The target is a lipid hydroperoxide peroxidase from Psittacicella: MTSVTFQGTPVKLSGERLVKVGDNLADLTVTKADLTDTQLASYKGNVIVLNIFPSIDTGVCAMSVRTFNAVLDKLENTKVLCVSADLPFAQSRFCGAENLQNVETVSLFRHPETGSSLGFTLAEGPLAGLTARGVVVLDKNLTVRYVELSPEIAQAVDFDKAVEVAKSLV

The starting binder is a nanobody: QVQLVESGGGLVQAGGSLRLSCAASRSSFKVLLMGWYRQAPGKQRELVADIHRRGPAAYADSVKGRFTIARDNAKNTAYLQMNSLKPEDTAVYYCNAILQGREMLELWGQGTQVTVSS

Structure prediction before any mutation:
């Protein structure tokens, strides 16, 4: 059972295991900004960066979006999906993705099983039901090629490494 | 304790050149994105150019072909070469950087006046 910390306090993750390199995520469901559900299969043909966070954090999300866009905007067939349990309305207001064709917010609020399938859902504590912080990179067939789970919910992941992997898969 | 050290700028005649530099000092942070924004009186701050540590560079349409941004990753320093300057390039130029460590940080320089006389 994987554990992370929240301000140093251990928090268990739910689900059978953390997603790993080689897993295919095509069947997972998320809710888009327009409130429609979609499977990740709908993004097939794109290298996907899943930017996963416990709740909307406009500063970190916006900064990560700007750094991903600076590299990936010049590359065809790339997408950044900002993933959290927030309602789509909240995500749209704070992520800063609305003018970027390669960046999209997706919500887990209606499909919490997707968070558990990734192995990112917090199982206990005051943030139970939200996700831990992480990044997952998928190739064009939605096969996982990189996974980073932050050991502390407030600690950033290596966005530079995620960009490196994503660029190599275009 | 991470800060941006800016240099360059000043007064130049139209058609002239200037070179700005911006260094992220005292940092074990990875500097992901560096660039310049500019703000003329009464206008909104606008992106001039930026460059990711892994490339590429991007430019505002108004400066393409005249300005070149480059960076030295070993020194965490970016350079903006501004050629064929026009009076409309007159503005305060702000260095901006996004850094990654345990946290993500966005830093802004104090700004450098560039004045292009006709």

The site combines a helical stretch of the target, including Met63, Arg66, Thr67 and Lys74, with a loop from Gln155 to Asp158 and the following helix, which carries Phe159, Asp160 and Glu164. All structures and binding verdicts here come from computation, not measurement. Numbering is sequential along each chain, not an antibody scheme, and residues belong to the binder unless marked as the target's.

## Candidate 1: Reversing a charge

What does changing Glu106 to Lys in CDR3 do?

Prediction: It gives a far poorer predicted binder. Glu106 lies against target Met63 and forms a salt bridge with target Arg66. The variant has no reliable pose, but lysine would plausibly repel that arginine.

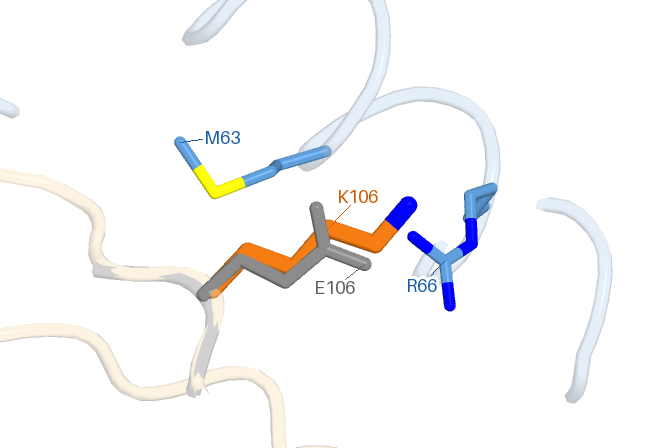
Glu106 to Lys overlaid on the earlier pose, with the old side chain gray, the new one orange, and target Met63 and Arg66 blue. The close-ups each come from a single predicted structure, whose polar contacts are dashed; the text goes by what most predictions agree on, which may be fewer bonds.

## Candidate 2: A ring in CDR3

How does Ile98 to Tyr fare?

Prediction: This is a much poorer predicted binder. Ile98 nestles among target Met63, Arg66 and Thr67. Tyrosine may be too bulky there, though its placement is uncertain.

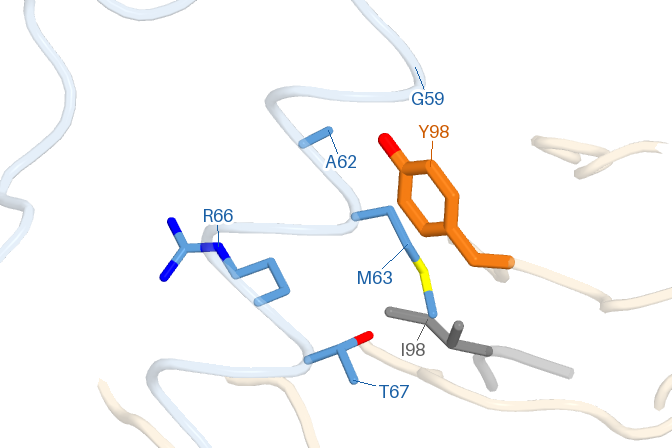
Ile98 to Tyr beside target Met63, Arg66 and Thr67.

## Candidate 3: Redistributing bulk

What about Leu33 to Phe in CDR1 with Ile98 to Val?

Prediction: The pair makes a far poorer predicted binder. Leu33 touches target Arg66 and Ala70, adjoining Ile98's patch. Reshaping both may spoil the fit, but no dependable pose emerges and neither change is isolated.

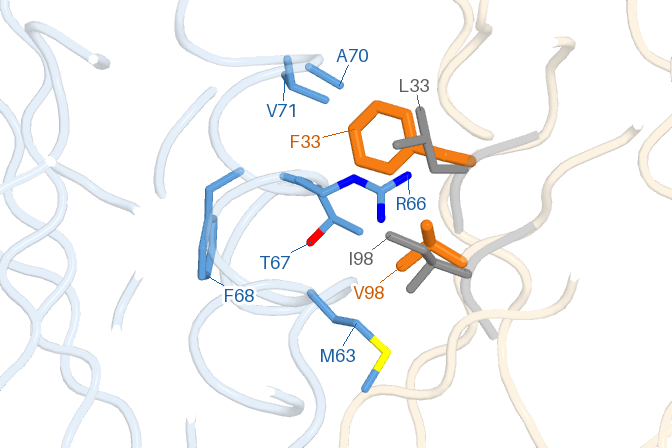
Leu33 to Phe and Ile98 to Val, overlaid on the earlier pose near target Met63, Arg66 and Ala70.

## Candidate 4: An amide in CDR1

What happens with Leu32 to Gln?

Prediction: A much poorer predicted binder results. Leu32 rests against target Thr67 and Asp160. Polar glutamine may pack less well there, although the variant cannot be placed with confidence.

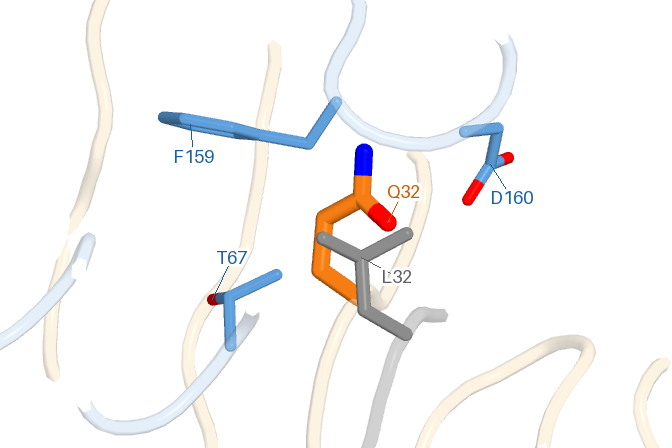
Leu32 to Gln near target Thr67, Phe159 and Asp160.

## Candidate 5: Two charged side chains

How do Lys30 to Arg in CDR1 and Asn96 to Glu in CDR3 perform?

Prediction: They yield a far poorer predicted binder. Arg30 keeps lysine's salt bridge to target Asp160 and adds target Asp158, while Glu96 turns a hydrogen bond with target Arg66 into a salt bridge. However, position 30 stops packing against target Asp160, and Gln100 loses its hydrogen bond to target Asp158. These contacts do not readily explain so large a drop.

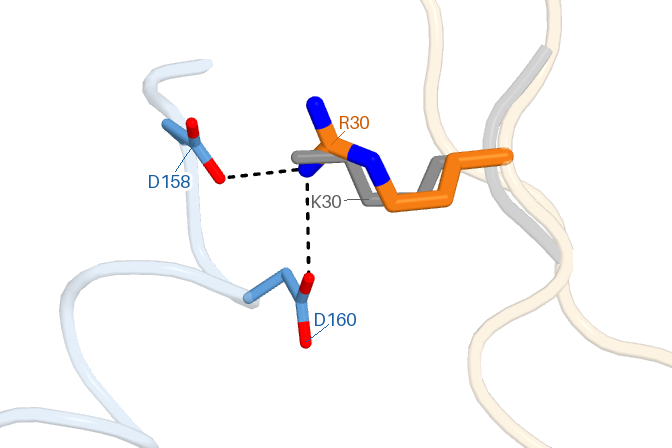
Lys30 to Arg with target Asp158 and Asp160.

## Candidate 6: The fringe of CDR3

What follows from Gly101 to Tyr and Leu105 to Ile?

Prediction: The candidate is a much poorer predicted binder. Gly101 only grazes target Ala156, as Leu105 does target Met63, and the new pose is unreliable. Contacts explain little here, so loop shape may be involved.

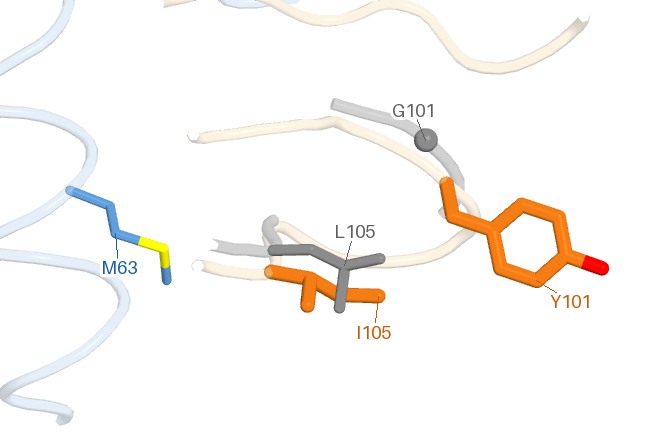
Gly101 to Tyr and Leu105 to Ile with target Met63.

## Candidate 7: Two aromatics

What if Leu32 to Phe accompanies Arg53 to Tyr in CDR2?

Prediction: Together they make a far poorer predicted binder. Both original residues touch target Asp160, and tyrosine cannot replace arginine's salt bridge to it. The new contacts are uncertain, and either change could be responsible.

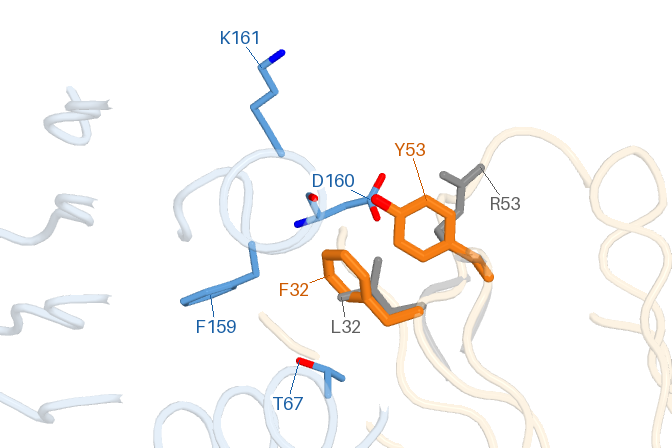
Leu32 to Phe and Arg53 to Tyr, overlaid on the earlier pose near target Thr67 and Asp160.

## Candidate 8: Tyrosine in CDR1

How does Leu32 to Tyr do alone?

Prediction: It is a much poorer predicted binder, with no trustworthy pose. Taken with glutamine, this suggests that the space by target Thr67 and Asp160 suits leucine's size and nonpolar surface.

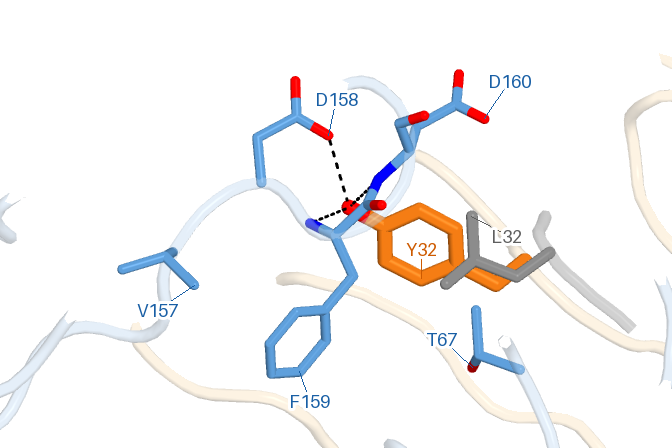
Leu32 to Tyr beside target Thr67, Phe159 and Asp160.

## Candidate 9: Small residues in CDR2

What comes of Gly55 to Ser and Ala57 to Gly?

Prediction: This is a better predicted binder and becomes the running best. Gly55 hardly reached the target, whereas Ser55 hydrogen-bonds to the backbone of target Ala70 and rests against target Val71. Position 57 still only brushes target Lys74. Elsewhere, Leu33 shifts from target Ala70 to Thr67, and Pro56 loosens from target Lys74. Serine's small hydroxyl-bearing side chain may help, but the two changes carry forward together and neither can take sole credit.

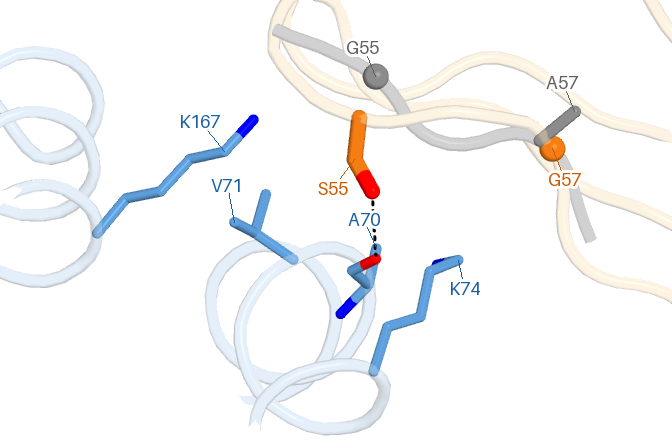
Gly55 to Ser and Ala57 to Gly near target Ala70, Val71 and Lys74.

## Candidate 10: An acid and a ring

What do Gly57 to Glu and, in CDR3, Met104 to Tyr bring?

Prediction: They produce a far poorer predicted binder than the running best. Gly57 makes little contact, but Met104 fits against target Met63, Ser64 and Phe159. A rigid ring may not follow that surface, though the pose is uncertain and glutamate could also contribute.

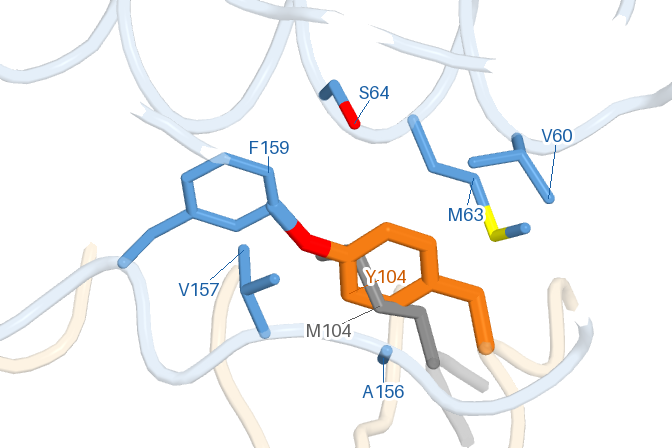
Met104 to Tyr among target Met63, Ser64 and Phe159.

## Candidate 11: Replacing a proline

What is the effect of Pro56 to Tyr in CDR2?

Prediction: The result is a better predicted binder, carried forward as the running best. Where proline only skimmed target Lys74, Tyr56 packs against it and hydrogen-bonds to it through its own backbone. The ring plausibly suits lysine's long hydrocarbon stem. Elsewhere, Lys30 gains a salt bridge to target Asp158, Gln100 trades its hydrogen bond with that residue for one to target Val157's backbone, and Ser55 loses its bond to target Ala70.

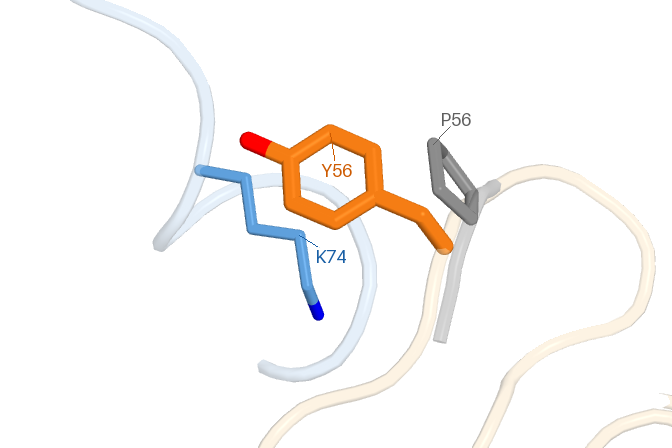
Pro56 to Tyr beside target Lys74.

## Candidate 12: Histidine in CDR3

Where does Ile98 to His lead?

Prediction: It leads to a much poorer predicted binder that cannot be reliably positioned. A flat, polar ring probably fails to reproduce isoleucine's fit against target Met63, Arg66 and Thr67.

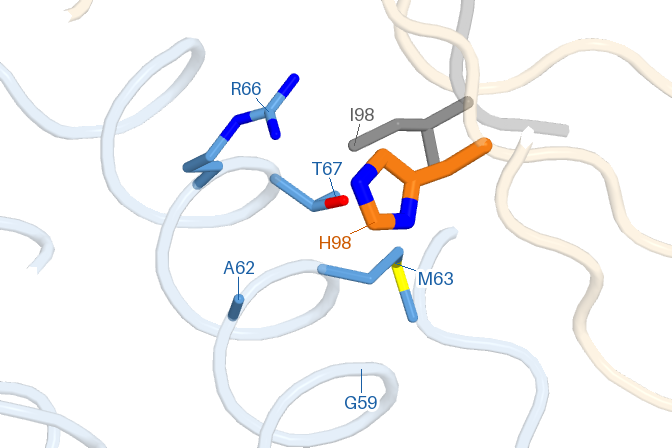
Ile98 to His near target Met63, Arg66 and Thr67.

## Candidate 13: A larger ring

How about Tyr56 to Trp?

Prediction: Tryptophan makes a far poorer predicted binder. Tyrosine's contacts with target Lys74 give way to an uncertain pose, suggesting that ring size or the hydroxyl matters beyond aromatic character.

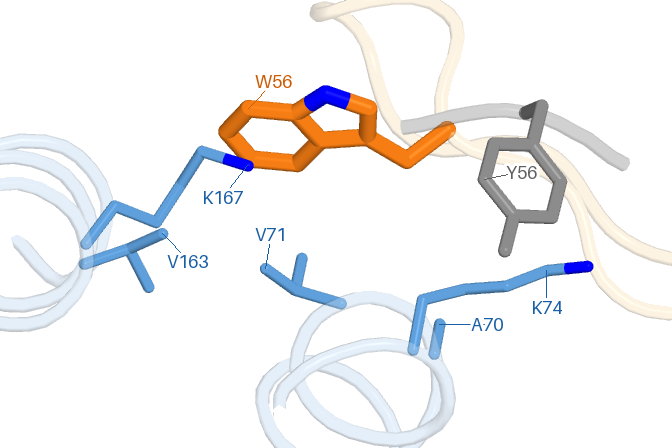
Tyr56 to Trp with target Val71, Lys74 and Lys167.

## Candidate 14: Methionine and glutamate

What happens when Leu32 to Met joins Ser55 to Glu?

Prediction: The combination is a much poorer predicted binder. Met32 keeps leucine's partners and adds target Phe159, and Tyr56 gains target Val71 and Lys167. But Glu55 loses serine's hold on target Val71, Lys30 loses its packing and salt bridge with target Asp160, and Arg54 stops packing there. These losses may outweigh the gains, whichever change causes them.

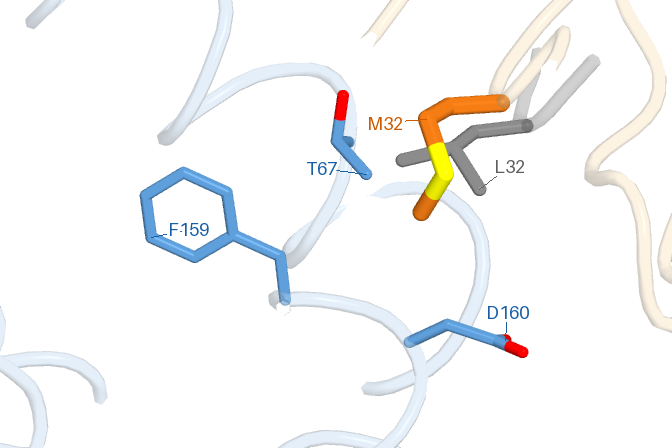
Leu32 to Met beside target Thr67, Phe159 and Asp160.

## Candidate 15: An unbranched chain

How does Ile98 to Met compare?

Prediction: It is a far poorer predicted binder, without a dependable pose. Methionine is also nonpolar, so the patch at target Met63, Arg66 and Thr67 seems to favor isoleucine's compact, branched shape.

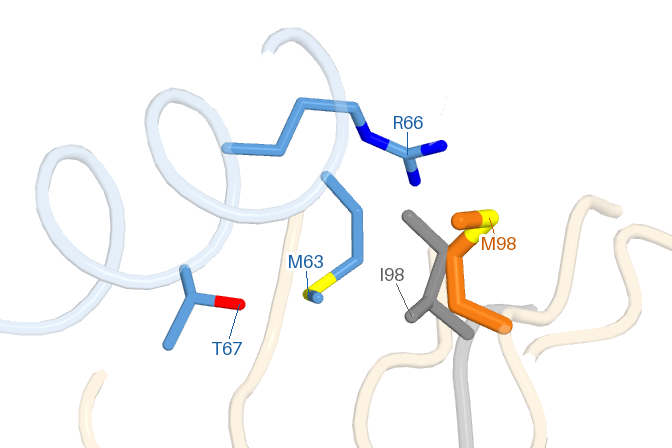
Ile98 to Met with target Met63, Arg66 and Thr67.

## Candidate 16: Shorter side chains

What results from Leu33 to Gly and, in CDR3, Arg102 to Lys?

Prediction: This pair is a much poorer predicted binder. Glycine removes the side chain resting on target Arg66 and Thr67, while lysine may miss arginine's hydrogen bond to target Gln155. The new pose is unresolved, and the effects cannot be separated.

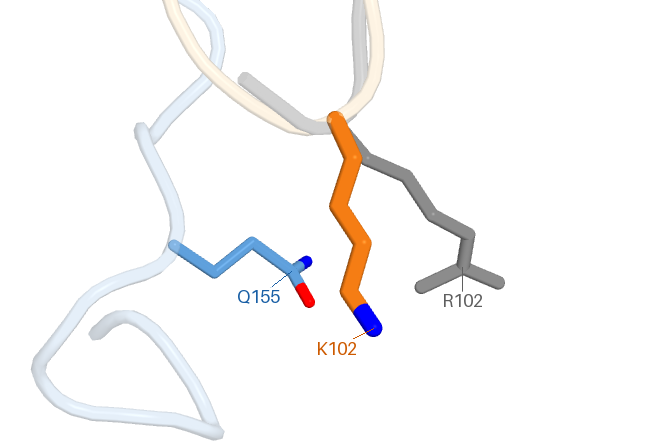
Arg102 to Lys overlaid on the earlier pose beside target Gln155.

## Candidate 17: Glycine and phenylalanine

What about Lys30 to Gly with His52 to Phe in CDR2?

Prediction: A far poorer predicted binder emerges, with no reliable placement. Glycine cannot form Lys30's salt bridges to target Asp158 and Asp160, and phenylalanine may disturb histidine's fit against target Thr67, Ala70 and Val71. Either could matter.

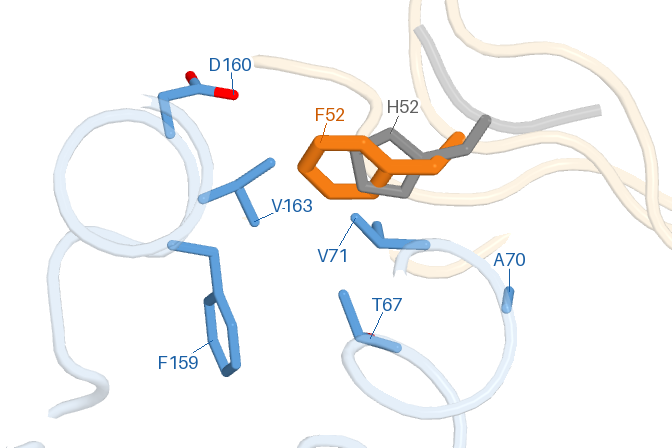
His52 to Phe near target Thr67, Ala70 and Val71.

## Candidate 18: Moving a branch

What does Leu105 to Ile do by itself?

Prediction: It gives a much poorer predicted binder. Both side chains merely brush target Met63, so the contacts offer no explanation. Branching nearer the backbone might alter CDR3's shape.

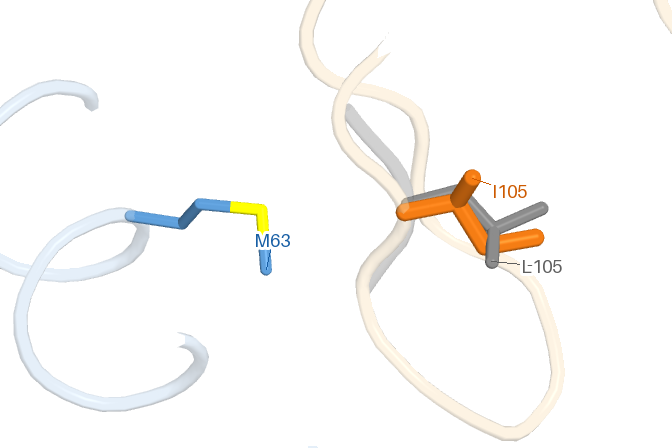
Leu105 to Ile with target Met63.

## What this target wants

The best design overall is candidate 11: QVQLVESGGGLVQAGGSLRLSCAASRSSFKVLLMGWYRQAPGKQRELVADIHRRSYGAYADSVKGRFTIARDNAKNTAYLQMNSLKPEDTAVYYCNAILQGREMLELWGQGTQVTVSS

It carries Gly55 to Ser, Pro56 to Tyr and Ala57 to Gly, and is a better predicted binder than the start, with a moderately confident modelled interface.

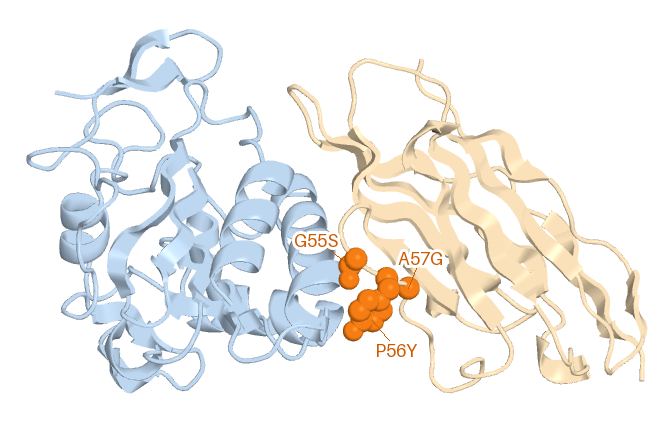
The final complex, with the target pale blue, the binder pale orange and the side chains that differ from the start as orange spheres.

The predictions favor a closely fitted nonpolar center, especially leucine at 32 and isoleucine at 98 by target Thr67. Leu33, His52 and Met104 extend this packing, though they were changed only in pairs. Complementary charges surround it: Lys30, Arg53 and Arg54 face the target's acidic Asp158, Asp160 and Glu164, while Glu106 pairs with target Arg66, supported by hydrogen bonds from Asn96 and framework Tyr37. Gln100 and Arg102 hydrogen-bond along the target's loop.

The predicted gains lie in CDR2, with small residues at 55 and 57 flanking a tyrosine against target Lys74. The predictions argue against rings or methionine at 98, glutamine or tyrosine at 32, lysine at 106, tryptophan at 56, and even isoleucine at the lightly contacting position 105.